Client: The target is a VapC family toxin from Alphaproteobacteria, with this sequence: MVIDASATLVWCFQDEIGEADLHLLDRLRSERIDVPGLWLLELANALALAERKRRITAADTAGFLSLLEQLDIDVHAETWRDVFSTILPLSRAQTLTAYDAAYLDLAMRLGVPLASKDRALCAAAERVGVEVVAV

The starting binder is a 63-residue minibinder: SSDELDELFDMYEDAGRELVRLIERAEDDDDDDSEDEIREMRRILRAIMRRMVVLPEELKRQQ

The predicted pose of the binder on its target:
Amino acid sequence: MVIDASATLVWCFQDEIGEADLHLLDRLRSERIDVPGLWLLELANALALAERKRRITAADTAGFLSLLEQLDIDVHAETWRDVFSTILPLSRAQTLTAYDAAYLDLAMRLGVPLASKDRALCAAAERVGVEVVAV
Amino acid sequence: SSDELDELFDMYEDAGRELVRLIERAEDDDDDDSEDEIREMRRILRAIMRRMVVLPEELKRQQ
């Protein structure tokens, strides 16, 4: 399953956590997670900003990262060809940011479902026949 | 150990379900006491996550 930063960060911040988010987390204890390389940077940026704003502590960040380490996460680095021959055309065709198109492209290439709280990304996934897991 | 981490993960999910219940109740009732309960439950979830900070693999490498 491909997940994005929006579906992941809810387990750290819990501001808008719902039953679907916890059901997804429980399911992912026994399933492979596939993410593009940019997912790491999106998480790092969100965590660094949250610490600067004193929303969470560095100890909270370490705990959240330890929770993620219990999951079977496979990180897929994008090549030049992935970005400019596939992701960019997909971004244009689906009216997505390049960041959202990277998640959708990965789900399409692997033939796996996508979980995201981003409505534009989920709608594009449905248009191209990628299963969307509700969160 | 793996069993200990599974137990902490189960505890996180159980506390998470209680947090979801409290959030849904607060949306219906508009109760100030609900905010304190939600804040306390978030603190509990974060404490469970901090307990997941794993030293056993580091200790194995030191042996």

Where do they meet?

Consultant: Two binder helices cover a mostly helical site. It includes the target's hydrophobic Leu25, Phe64 and Leu67, its charged Asp26, Arg29, Asp60 and Glu69, and a loop from Gln14 to Gly18. All structures and binding outcomes here are computed, not measured.

Client: True or false: with leucine in place of Arg42 and methionine in place of Arg46, the binder holds less tightly.

Consultant: True, the prediction is far weaker, with no reliable pose. Arg42 only grazes the target, but Arg46 forms a salt bridge with target Asp60 and hydrogen-bonds to the backbone of target Arg55. Losing those may matter, though the replacements come together.

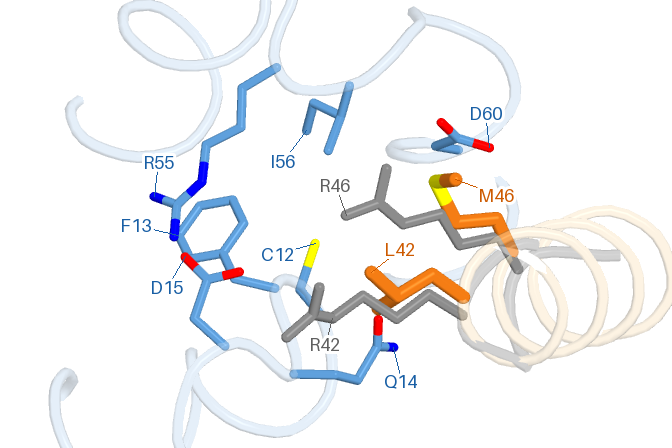
Leucine at 42 and methionine at 46, overlaid on the earlier pose near target Gln14, Arg55 and Asp60, with old side chains gray, new ones orange and the target blue. Dashes in these pictures mark polar contacts in a single prediction; the text goes by what most predictions agree on, which may be fewer bonds.

Client: Would glutamine in place of Glu13 and histidine in place of Arg50 make a stronger or weaker candidate?

Consultant: Neither; it is predicted to be equivalent. Gln13 sheds a like charge beside target Asp26 but loses a salt bridge to target Arg29, touching Leu22 instead. His50 trades a salt bridge with target Asp60 for hydrogen bonds. The changes may cancel.

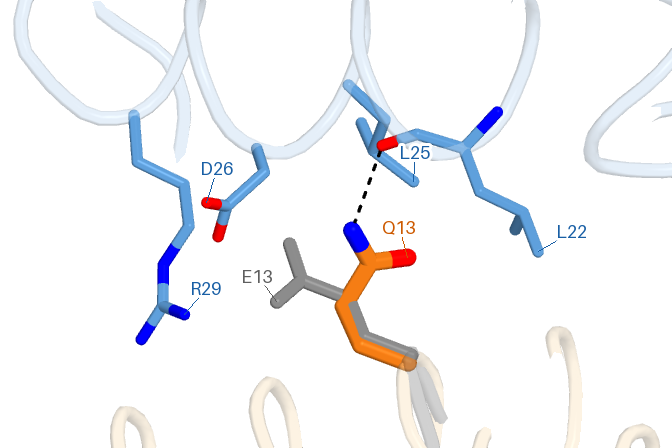
Glutamine at 13 with target Leu22, Asp26 and Arg29.

Client: How would binding shift with lysine in place of Leu19 and histidine in place of Arg42?

Consultant: It would likely weaken greatly, and no dependable pose emerges. Leu19 rests against target Gln14 and Ile17, where a charge may fit poorly, but His42 could also contribute.

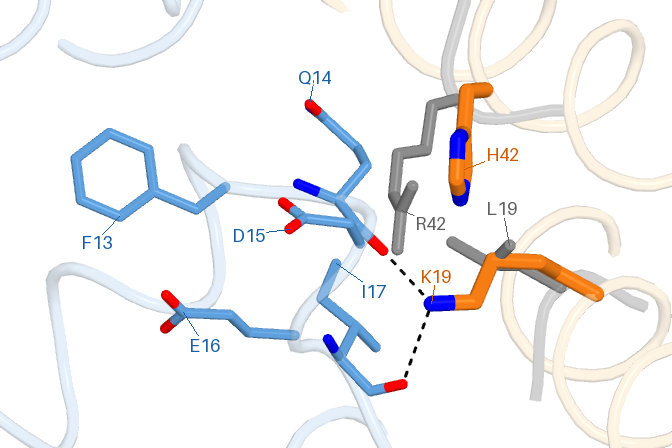
Lysine at 19 and histidine at 42 near target Gln14 and Ile17.

Client: Does tryptophan in place of Asp10, on the first helix, destabilize the association?

Consultant: Yes, it is computed to be much less stable. Asp10 pairs with target Arg29, whereas tryptophan finds no lasting contact. The binder's Asp6 and Glu13 also lose their bonds to Arg29, suggesting that Asp10 anchors a polar network.

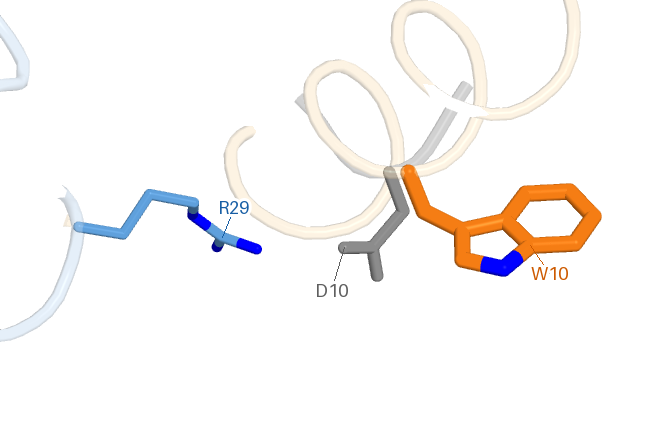
Tryptophan at 10 with target Arg29.

Client: With lysine in place of Phe9, how does the binder compare with the parent sequence?

Consultant: It is predicted to bind comparably, but in a different pose. Phe9 nestles among target Leu25, Arg29, Leu67, Gln70 and Leu71, while lysine touches Ser85. That hardly shows the original pocket accepts a charge.

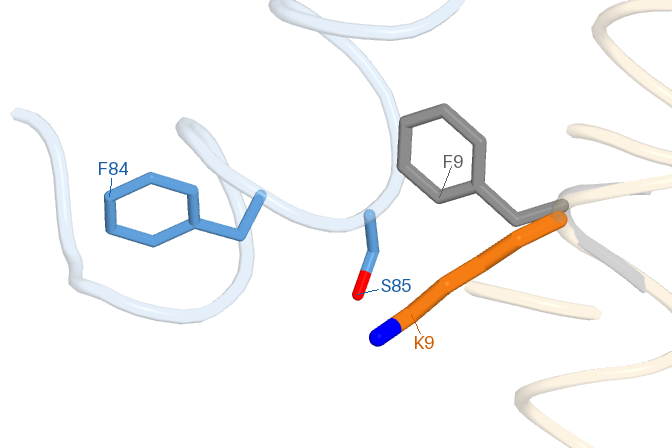
Lysine at 9 near target Phe84 and Ser85, with the old binder overlaid on the new pose.

Client: Where does the design with glutamate in place of Leu45 and leucine in place of Val54 land?

Consultant: Far below the parent sequence in the predictions, without a trustworthy pose. On the second helix, Leu45 touches target Gln14 and Val54 has no regular partner. Burying an acid may be costly, though neither replacement is isolated.

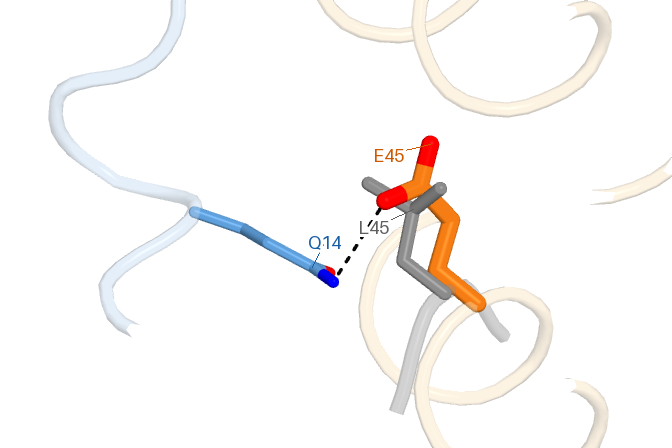
Glutamate at 45 with target Gln14.

Client: True or false: leucine in place of both Tyr12 and Arg46 loosens binding.

Consultant: True, the predicted loss is large, and the pose is uncertain. Tyr12 lies against target Leu25 and Leu67 and hydrogen-bonds to Gln14 and the Trp11 backbone. Leucine can supply neither those bonds nor Arg46's salt bridge.

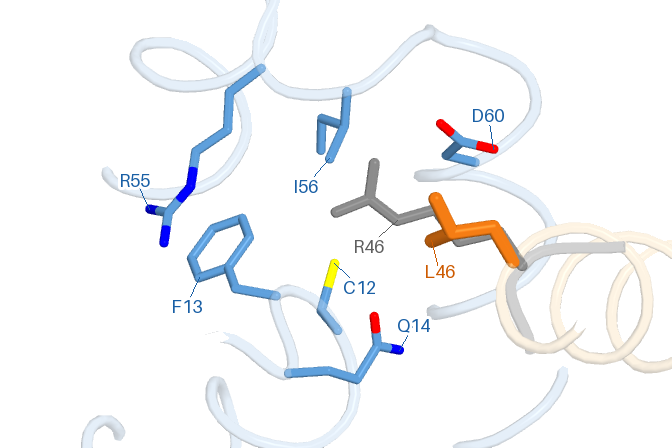
Leucine at 46, overlaid on the earlier pose near target Arg55 and Asp60.

Client: Would glutamine in place of Pro56 make a stronger or weaker candidate?

Consultant: Stronger, the predictions suggest. Proline has no steady contact, while glutamine touches and hydrogen-bonds to target Ser66. The binder's Lys60 also gains a salt bridge with target Glu69. Removing proline may let the second helix settle better, too. This design becomes the parent sequence.

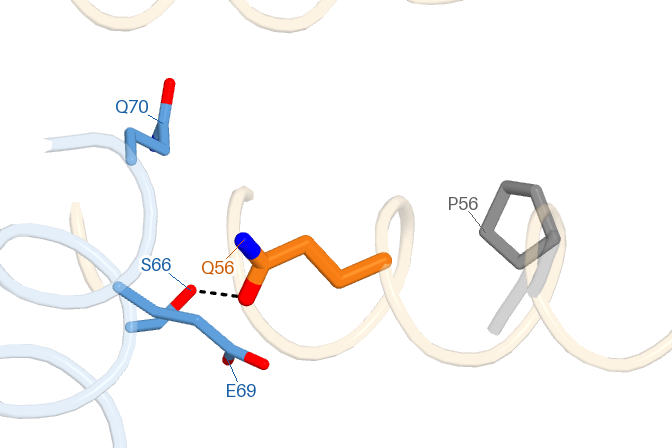
Glutamine at 56 near target Ser66, Glu69 and Gln70, with the old binder overlaid on the new pose.

Client: How would binding shift with leucine in place of Glu13 and arginine in place of Ile23?

Consultant: It would probably strengthen. Leu13 gives up the Arg29 salt bridge but packs against target Leu25 and Asp26, and the binder's Arg17 now pairs with Asp26. Where isoleucine only brushes the target loop, Arg23 hydrogen-bonds to the backbone of Gln14 and Ile17. Since the Gln13 design shows no gain, removing the acid may not suffice. The pair shares the credit, and both join Gln56 in the parent sequence.

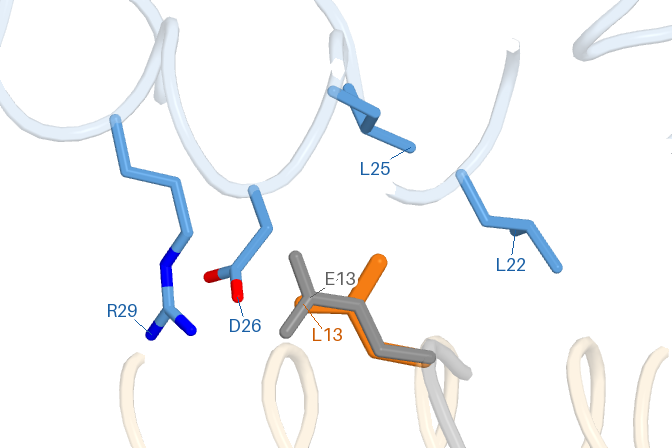
Leucine at 13 with target Leu25, Asp26 and Arg29.

Client: Do glycine in place of Asp29 and leucine in place of Met49 destabilize the association?

Consultant: No, computed stability is about the same. Binder position 29 lies in a loop with no steady target contact. Met49 covers target Gly63 and Phe64, and leucine covers Gly63 and Leu67, apparently an even hydrophobic trade.

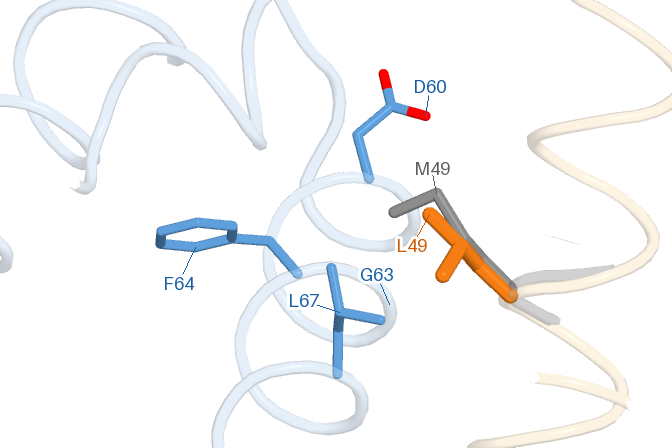
Leucine at 49 with target Gly63, Phe64 and Leu67.

Client: How does leucine in place of Met49 compare when joined by alanine in place of Gln62?

Consultant: It is expected to bind much like the parent sequence. Leu49 makes the same shift toward target Leu67, and neither residue at 62 engages the target.

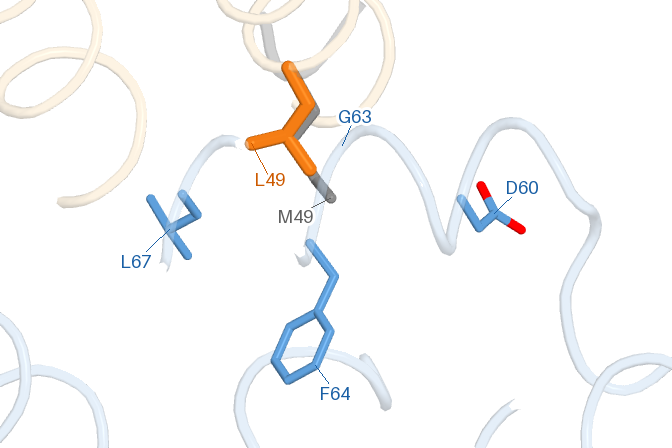
Leucine at 49 beside target Gly63 and Leu67.

Client: Where does valine in place of Ile38 land?

Consultant: On par, by prediction. This second-helix position is away from the target, so trimming it changes no contact.

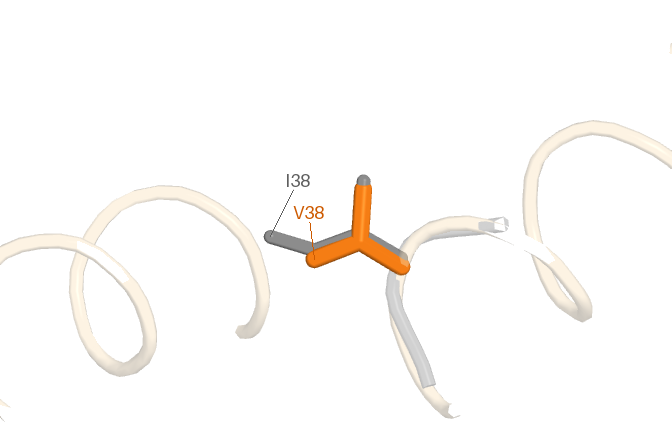
Valine at 38, with no target residue close enough to draw.

Client: True or false: methionine in place of Arg23 loosens binding.

Consultant: False; predicted binding is roughly equal. Methionine loses the backbone hydrogen bonds and only skims the target loop, but binder Tyr12, Val20 and Arg42 regain contacts there. Arginine's bonds therefore seem replaceable.

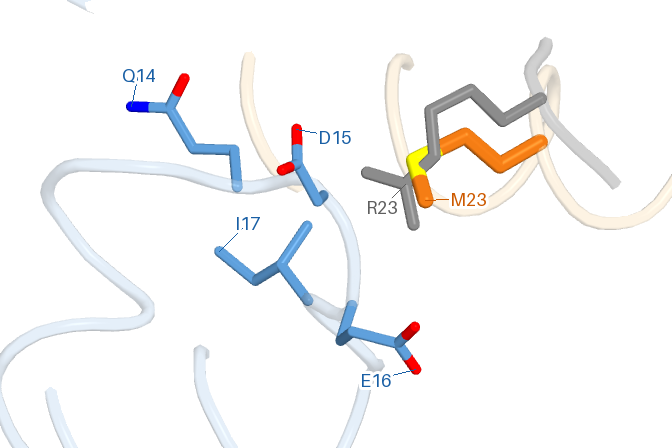
Methionine at 23 by the target loop from Gln14 to Ile17.

Client: Would glutamate in place of Asp3 and valine in place of Leu55 make a stronger or weaker candidate?

Consultant: Neither, the predictions say. Both replacements keep their chemical character, and neither position holds the target before or after.

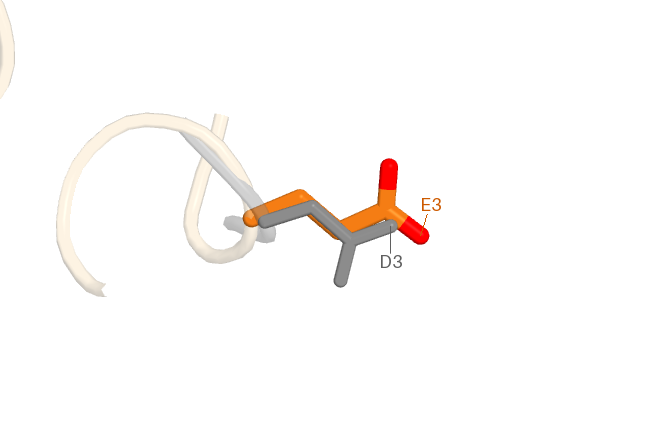
Glutamate at 3, with no target residue near enough to show.

Client: How would binding shift with methionine in place of Leu45 and isoleucine in place of Leu59?

Consultant: It would probably not shift. Met45 meets target Gln14 more fully, and position 59 still has no partner. Binder Arg46 loses its salt bridge to target Asp60, so that bond seems dispensable here.

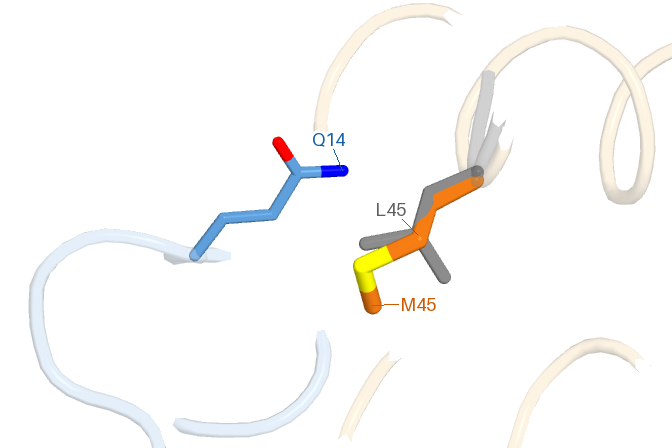
Methionine at 45 with target Gln14.

Client: Does lysine in place of Arg46 destabilize the association?

Consultant: No, modelled stability barely moves. Lysine keeps the positive charge and the salt bridge to target Asp60.

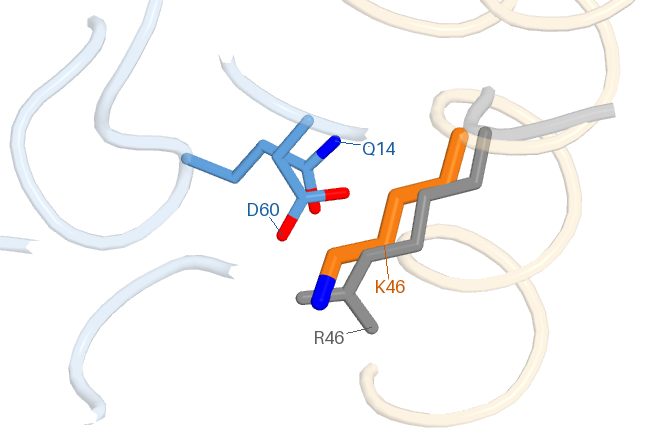
Lysine at 46 with target Gln14 and Asp60.

Client: With leucine in place of Met49 and arginine in place of Lys60, how does the binder compare?

Consultant: Comparably, in the predictions. Leu49 again sits on target Gly63 and Leu67, and arginine preserves the salt bridge to target Glu69.

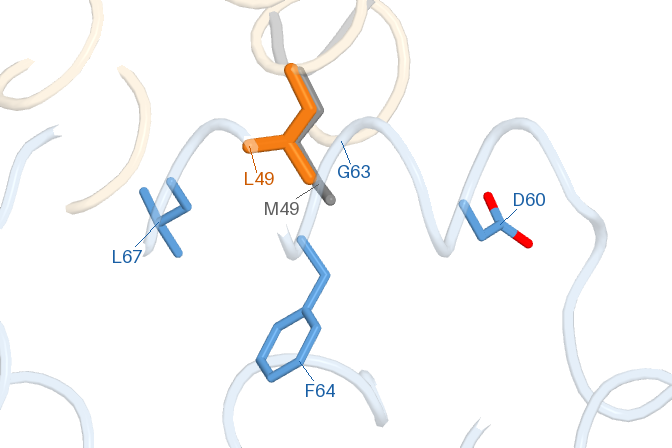
Leucine at 49 near target Gly63, Phe64 and Leu67.

Client: Where does isoleucine in place of Arg42 land?

Consultant: It is predicted to be on par. Its contact moves from target Gln14 to Asp15. The earlier losses involving position 42 may thus stem from the accompanying replacements, although the parent sequence and side chains differ.

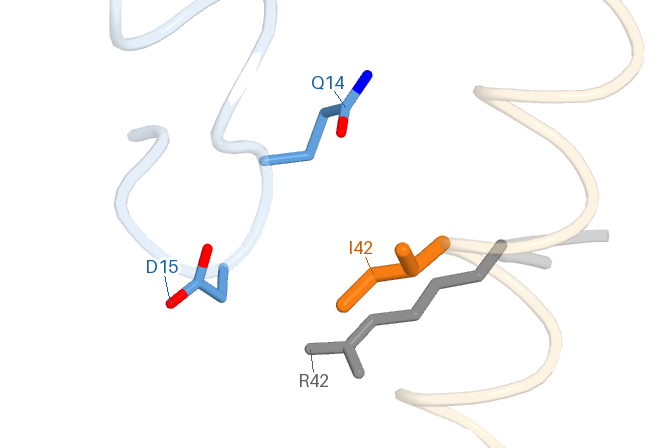
Isoleucine at 42 with target Gln14 and Asp15.

Client: Which design is best overall?

Consultant: The one carrying Leu13, Arg23 and Gln56, which has a confidently modelled interface and is predicted to bind far better than the start: SSDELDELFDMYLDAGRELVRLRERAEDDDDDDSEDEIREMRRILRAIMRRMVVLQEELKRQQ

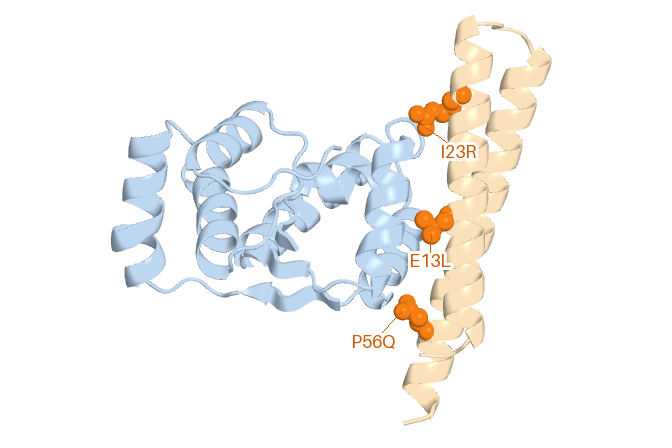
The final complex, with the target pale blue, the binder pale orange and the changed side chains as orange spheres.

Client: What does this target want from a binder?

Consultant: The predictions favor a hydrophobic center, with binder Phe9, Tyr12, Leu13, Met52 and either methionine or leucine at 49 covering the patch around target Leu25 and Leu67. Around it, they favor complementary polar groups: Asp10 for target Arg29, Arg17 for Asp26, Gln56 for Ser66, and lysine or arginine at 46 and 60 for Asp60 and Glu69. Positions 23 and 42 allow some variety.

They disfavor tryptophan at 10 and proline at 56, and lysine at 9 changes the pose. Charges at 19 or 45, leucine at 12 and hydrophobic residues at 46 also look risky, though that evidence comes only from paired replacements.